A minibinder for an AcrR family regulator

A valine on a target helix, flanked by small alanines, marks the center of this binding site, with charged residues around the rim. The target is a DNA-binding transcriptional regulator of the AcrR family from Nocardiaceae, and the binder is a helical protein of 63 residues. All structures and binding outcomes here come from computation, and none from measurement.

Target sequence: MTASARDRLIAGAIELLRTKGVAGTSVADLVAASGTARRSIYLNFPDGREELLEASSRAAGAVMSAQLRSALDVDDSAEALTEFVRVWADALEGSDYRAGCPIVAVALGGDQVPAGPSIAAEVFADWTGAIADRLVRGGVDEDTAASLATMIVASIEGATVMSIAQRSTEPLDRVTWHLRELVALHG

Starting binder: MSIRDILSEYDLTEEEIDIFERAIEEVKDIKDYEDEARSFIKYAKKNGLKKFSFDALIKAIFS

Predicted complex (target, then binder):
Amino acid sequence: MTASARDRLIAGAIELLRTKGVAGTSVADLVAASGTARRSIYLNFPDGREELLEASSRAAGAVMSAQLRSALDVDDSAEALTEFVRVWADALEGSDYRAGCPIVAVALGGDQVPAGPSIAAEVFADWTGAIADRLVRGGVDEDTAASLATMIVASIEGATVMSIAQRSTEPLDRVTWHLRELVALHG
Amino acid sequence: MSIRDILSEYDLTEEEIDIFERAIEEVKDIKDYEDEARSFIKYAKKNGLKKFSFDALIKAIFS
Repeated sequence: MTASARDRLIAGAIELLRTKGVAGTSVADLVAASGTARRSIYLNFPDGREELLEASSRAAGAVMSAQLRSALDVDDSAEALTEFVRVWADALEGSDYRAGCPIVAVALGGDQVPAGPSIAAEVFADWTGAIADRLVRGGVDEDTAASLATMIVASIEGATVMSIAQRSTEPLDRVTWHLRELVALHG
Repeated sequence: MSIRDILSEYDLTEEEIDIFERAIEEVKDIKDYEDEARSFIKYAKKNGLKKFSFDALIKAIFS
């Protein structure tokens, strides 16, 4: 199966968002990362770079949501959390600690990606919702599950930032240790 | 550049690359990216490809 120019643009944009943030997504950067021509951006995304980044962040969020749900499909809640964190740890190690969360990147993109905060909010809500639903199935009451899901996502995102800065998964390991105890306490 | 050429850059065996290629074919007609990724992951795991990176998954879906 040969990727369309649109798909190559999305893949390239996701890579740049993760490794270089919104600042690293100039039209020239997007052309280079995707192996497409400049006009391909405007042919596939009439509103240009901004529209491409919006589509790319939604696509990345969808793929991450699928990985999250796959990781949560484990009977033991503490092990499900460990599998979820491993997704993040593998991404960090595989990118030599250069690849962060593309959702955080667009949330913080400011005027360069005006829809970024609302897209990030939707994706974070999907993630916390999936985690909360999993916790409820495991016996946690709805209010506790919702607040715990928020803490889990926030802790992992924060630990990811720290891991990039430290070039080590130690922050993720430490957060996971405490999150596993907390999940076991409530489940 | 074929998906096999792309996948050769990852730490995957020939059998794992074969499973990856089949999974791509199984989901090629799924329009929604989340549903496509979920179906890909489910198929791949059922056929013995237990773990793969976010980068590899993006390459598979958008290749």

That valine, Val63, meets binder Ala37 from helix 3 and Phe54, Leu57 and Ile58 from helix 4. Each round makes substitutions in the template, the best binder so far, and is judged against it.

Round 1. R38D/F54D/S63M alters Arg38, which rests on target Ala66; Phe54, which lies among target Ile14, Arg18, Ala60, Val63 and Met64; and the terminal Ser63, which grazes target Met1 and Ala3. The predicted effect is strongly negative, and no reliable binding mode emerges. A carboxylate in the largely nonpolar seat of Phe54 is a likely cause, though the three changes are not separated.

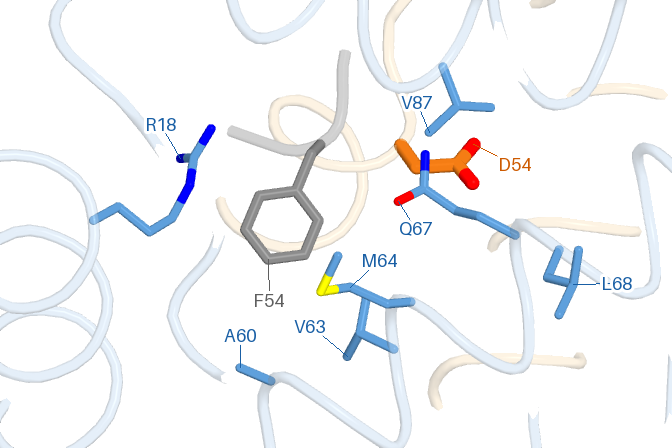
F54D near target Arg18, Ala60, Val63 and Met64, with the old side chain gray, the new one orange and target residues blue. Dashes in these pictures mark polar contacts in a single prediction; the text follows the consensus of the predictions, so the two can differ.

Round 2. E34Q/F62L neutralizes Glu34 of helix 3, salt-bridged to target Arg69, and shrinks Phe62 of helix 4, which covers target Asp7, Ile10, Ala11 and Ala59. The variant ranks far lower and cannot be placed with confidence. Losing the ion pair, the aromatic face or both may be responsible.

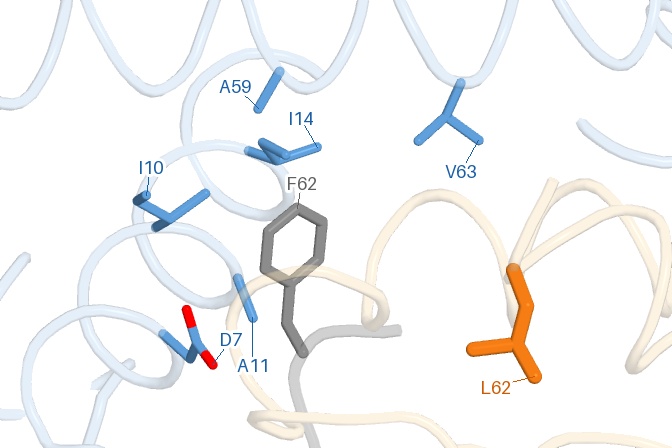
F62L beside target Asp7, Ile10, Ala11 and Ala59.

Round 3. S63V puts a branched, nonpolar residue at the binder's C-terminus, where serine only brushes target Met1 and Ala3. Binding is predicted to be much weaker. Such slight contacts do not explain so large a loss.

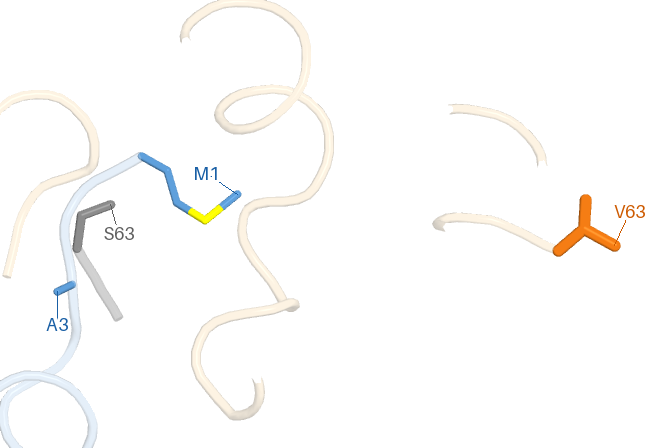
S63V with target Met1 and Ala3.

Round 4. F62Y adds a hydroxyl to the ring lying against target Asp7, Ile10, Ala11 and Ala59. This alone is predicted to destabilize the complex severely. The patch may offer neither room nor a suitable hydrogen-bond partner for the polar group.

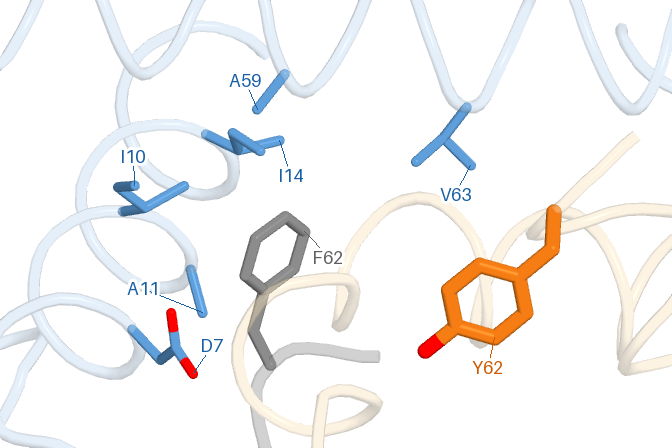
F62Y among target Asp7, Ile10, Ala11 and Ala59.

Round 5. A37F/K45Q changes two residues of helix 3: Ala37, which sits on target Val63, and Lys45, which hydrogen-bonds to target Ser70. The pair ranks far below the template, with no dependable structure for the complex. A phenyl ring may overfill the space held by a methyl group, although the loss of lysine could also matter.

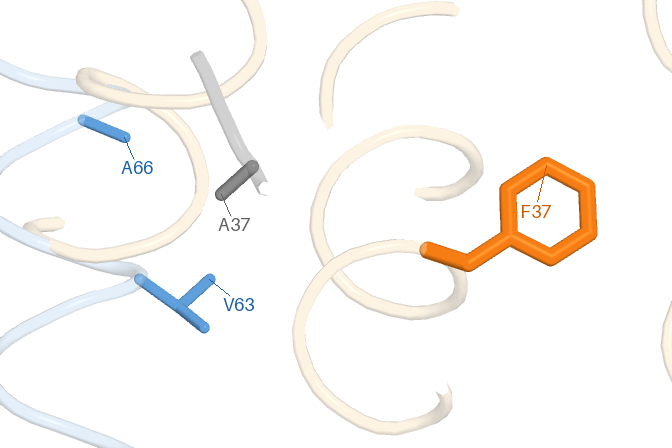
A37F facing target Val63 and Ala66.

Round 6. F52A/I58A trims the loop residue Phe52, in marginal contact with target Gln67, and Ile58, which leans on target Ala11, Ile14 and Val63. The predicted effect is large and negative. Removing so much nonpolar bulk plausibly leaves a gap at the interface or loosens the binder's own fold.

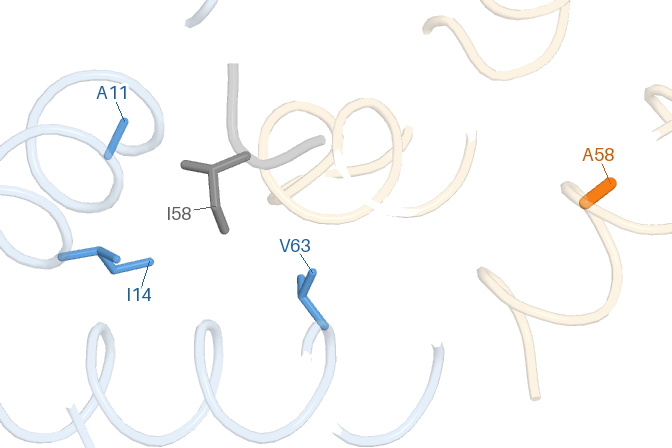
I58A opposite target Ala11, Ile14 and Val63.

Round 7. K45Y exchanges the lysine bonded to target Ser70 for an aromatic residue. The variant is predicted to bind far more weakly, and its position on the target is uncertain. A rigid phenol probably cannot reproduce what a flexible, charged amine does at this polar edge.

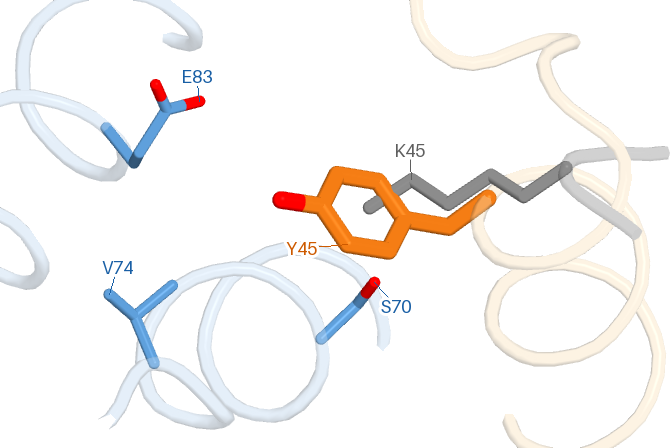
K45Y near target Ser70, Val74 and Glu83.

Round 8. A37I/F62A enlarges the alanine over target Val63 and removes the ring that covers target Ile10 and its neighbors. The design ranks far lower, so the starting binder remains the template. Crowding at one position and a cavity at the other are both credible explanations.

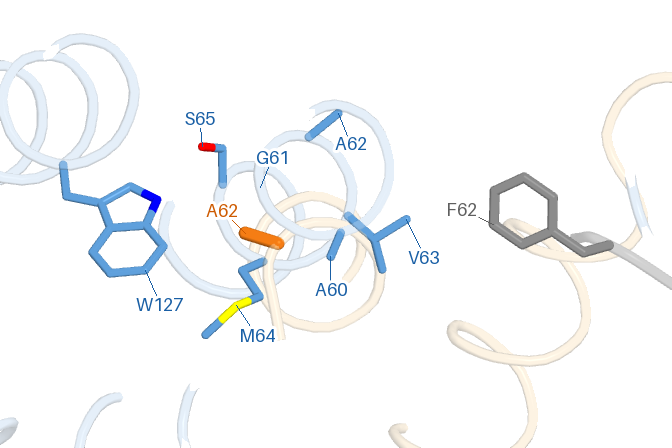
F62A, shown with target Ala60 through Ser65 and Trp127.

Round 9. I3L/R38L replaces Ile3 of helix 1, which has no persistent target contact, and Arg38 of helix 3, which touches target Ala66 close to the similarly charged Arg69. The predicted effect is positive, and this design becomes the template. Leu38 keeps the contact with Ala66 and adds target Ser70, while Leu3 still makes no lasting contact. Relief of charge repulsion and better packing at position 38 are the likely reasons, but a contribution from I3L cannot be excluded.

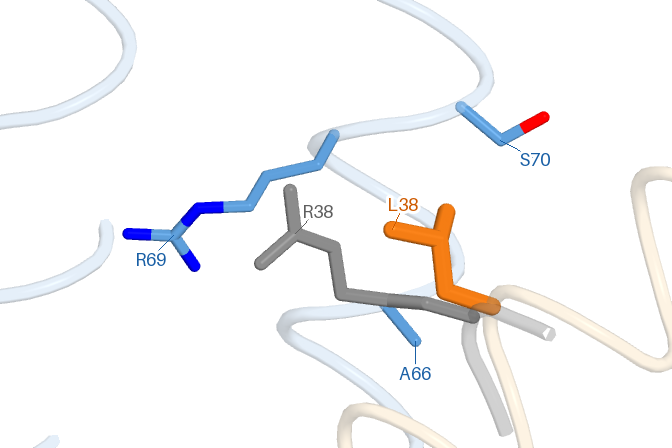
R38L alongside target Ala66, Arg69 and Ser70.

Round 10. F54K introduces a positive charge where phenylalanine nestles among target Ile14, Arg18, Ala60, Val63 and Met64. Predicted binding weakens sharply, and no trustworthy arrangement is found. With aspartate in round 1, both charges have now appeared in poorly ranked variants, which suggests that this seat needs nonpolar bulk.

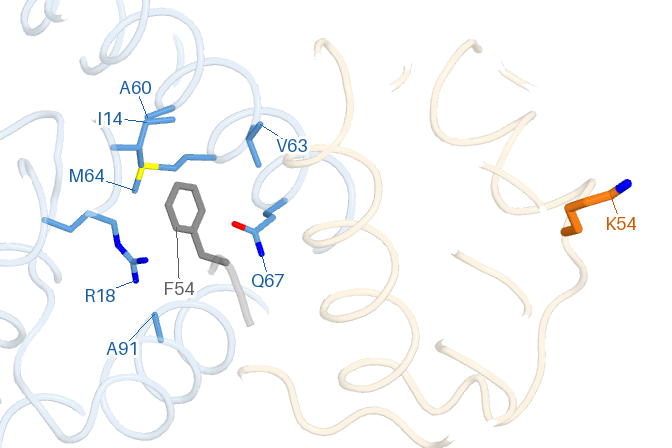
F54K amid target Ile14, Arg18, Ala60, Val63 and Met64.

Round 11. F52I makes the loop residue that skims target Gln67 smaller while keeping it hydrophobic. The variant is predicted to bind more tightly and is carried forward. Ile52 hydrogen-bonds to Gln67 through its backbone, although binder Ile58 loses touch with target Ile14. Since the bond uses the main chain, isoleucine probably acts indirectly, by letting the loop settle differently.

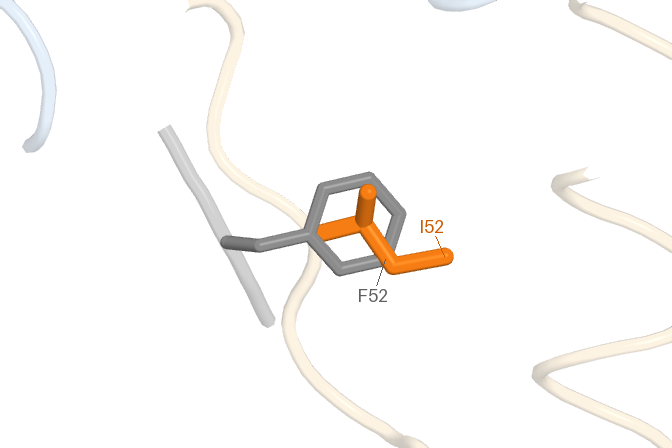
F52I, with no target residue near enough to be drawn.

Round 12. R22E/S63V reverses the charge of Arg22 in helix 2, which has no regular target partner, and replaces Ser63, whose backbone now hydrogen-bonds to that of target Ala3. Together they are predicted to destabilize the complex greatly. Valine was enough for a large loss in round 3 and may be again, perhaps by disturbing the terminal backbone; the role of R22E is unknown.

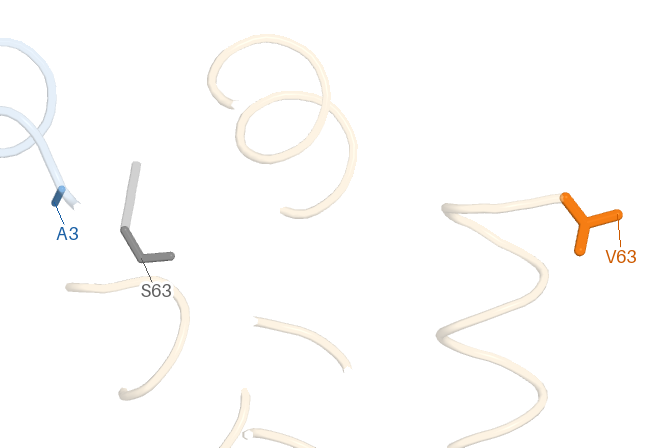
S63V next to target Ala3.

Round 13. Y33I/F62K/S63M changes Tyr33 of helix 3, which hydrogen-bonds to target Arg6 and touches Ala59; Phe62, over target Asp7, Ile10 and Ala59; and Ser63, bonded to target Ala3. The result ranks far lower, with no well-defined complex. Lysine could in principle pair with Asp7, but it seems a poor replacement for a ring covering nonpolar surface. The other substitutions may add to the loss.

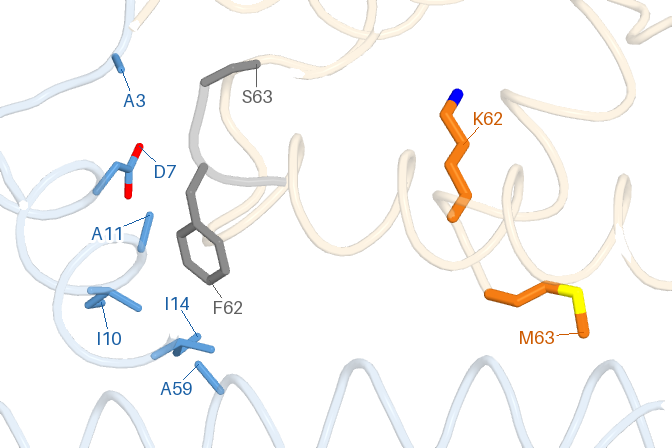
F62K/S63M near target Ala3, Asp7, Ile10 and Ala59.

Round 14. I52N/F62Y/S63N places polar groups at the loop position bonded to target Gln67, the ring over target Ile10 and the terminus beside target Ala3. Much weaker binding is predicted. F62Y, already costly in round 4, could account for this, so the two asparagines cannot be judged.

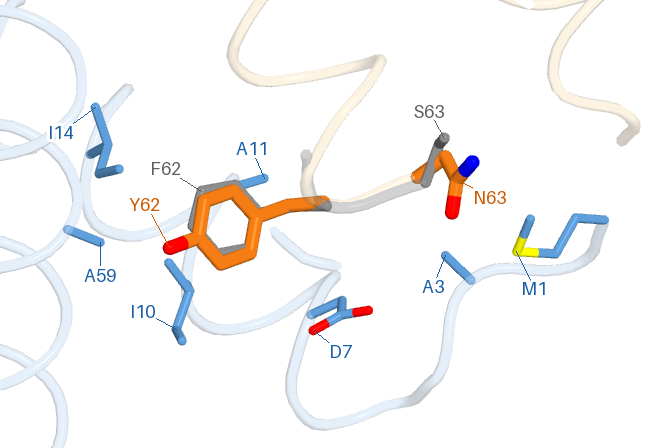
F62Y/S63N with target Met1, Ala3, Asp7, Ile10 and Ala59.

Round 15. Y33L/S39R/D55S replaces Tyr33, the hydrogen-bond partner of target Arg6; Ser39 of helix 3, which lacks a stable target contact; and Asp55 of helix 4, salt-bridged to target Arg18. The combination is predicted to stabilize the complex and becomes the template. Leu33 gives up the hydrogen bond but spreads over target Ala59, Ala62 and Val63. Ser55 only grazes target Glu15 and Arg18, and Arg39 finds no steady partner. Elsewhere, binder Leu38 reaches target Arg69 and binder Ile58 regains target Ile14, while binder Ile41 parts from target Ser70. Broader nonpolar packing plausibly outweighs the two lost polar bonds, though no single substitution can be credited.

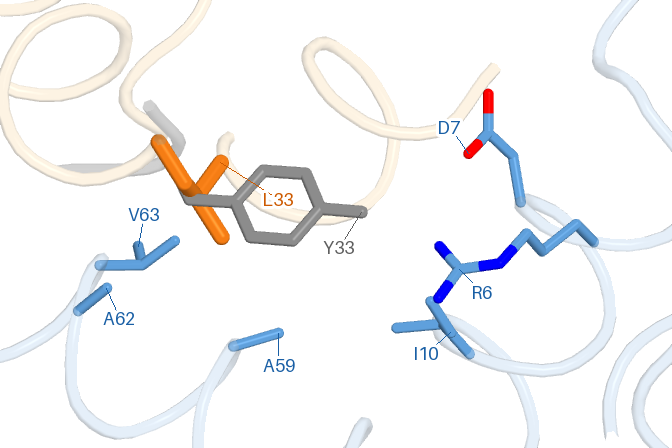
Y33L near target Arg6, Ala59, Ala62 and Val63.

The best design overall carries I3L/Y33L/R38L/S39R/F52I/D55S. It ranks far higher than the starting binder, and its interface is predicted with confidence.

Final binder: MSLRDILSEYDLTEEEIDIFERAIEEVKDIKDLEDEALRFIKYAKKNGLKKISFSALIKAIFS

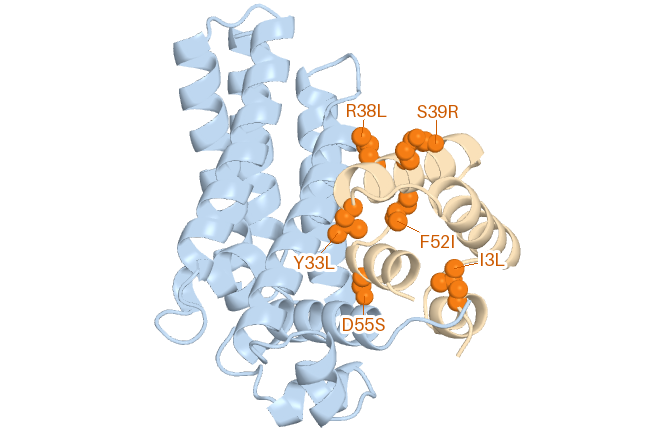
The final complex, with the target pale blue, the binder pale orange and side chains that differ from the start as orange spheres.

The predictions favor a binder that covers target Val63 and its surroundings with closely fitted nonpolar side chains. On helix 4, binder Phe54 and Phe62 have the clearest support, since lysine at the first or even tyrosine at the second is enough for a large predicted loss. Leu57 and Ile58 complete that face. On helix 3, the favored design keeps a small Ala37 beside Ile41 and has leucines at 33 and 38, although the evidence for positions 33, 37 and 38 comes from combined substitutions.

At the rim, the favored design pairs binder Glu34 with target Arg69, binder Lys45 with target Ser70, and binder Lys51 with target Asp90; its polar bonds to target Arg6 and Arg18 appear dispensable. Isoleucine is preferred to phenylalanine at binder position 52. The predictions argue against tyrosine at 45, valine in place of the terminal serine, and polar or charged groups in the two phenylalanine seats. More tentatively, they discourage bulk at 37, truncation of Ile58 and a positive charge beside target Arg69.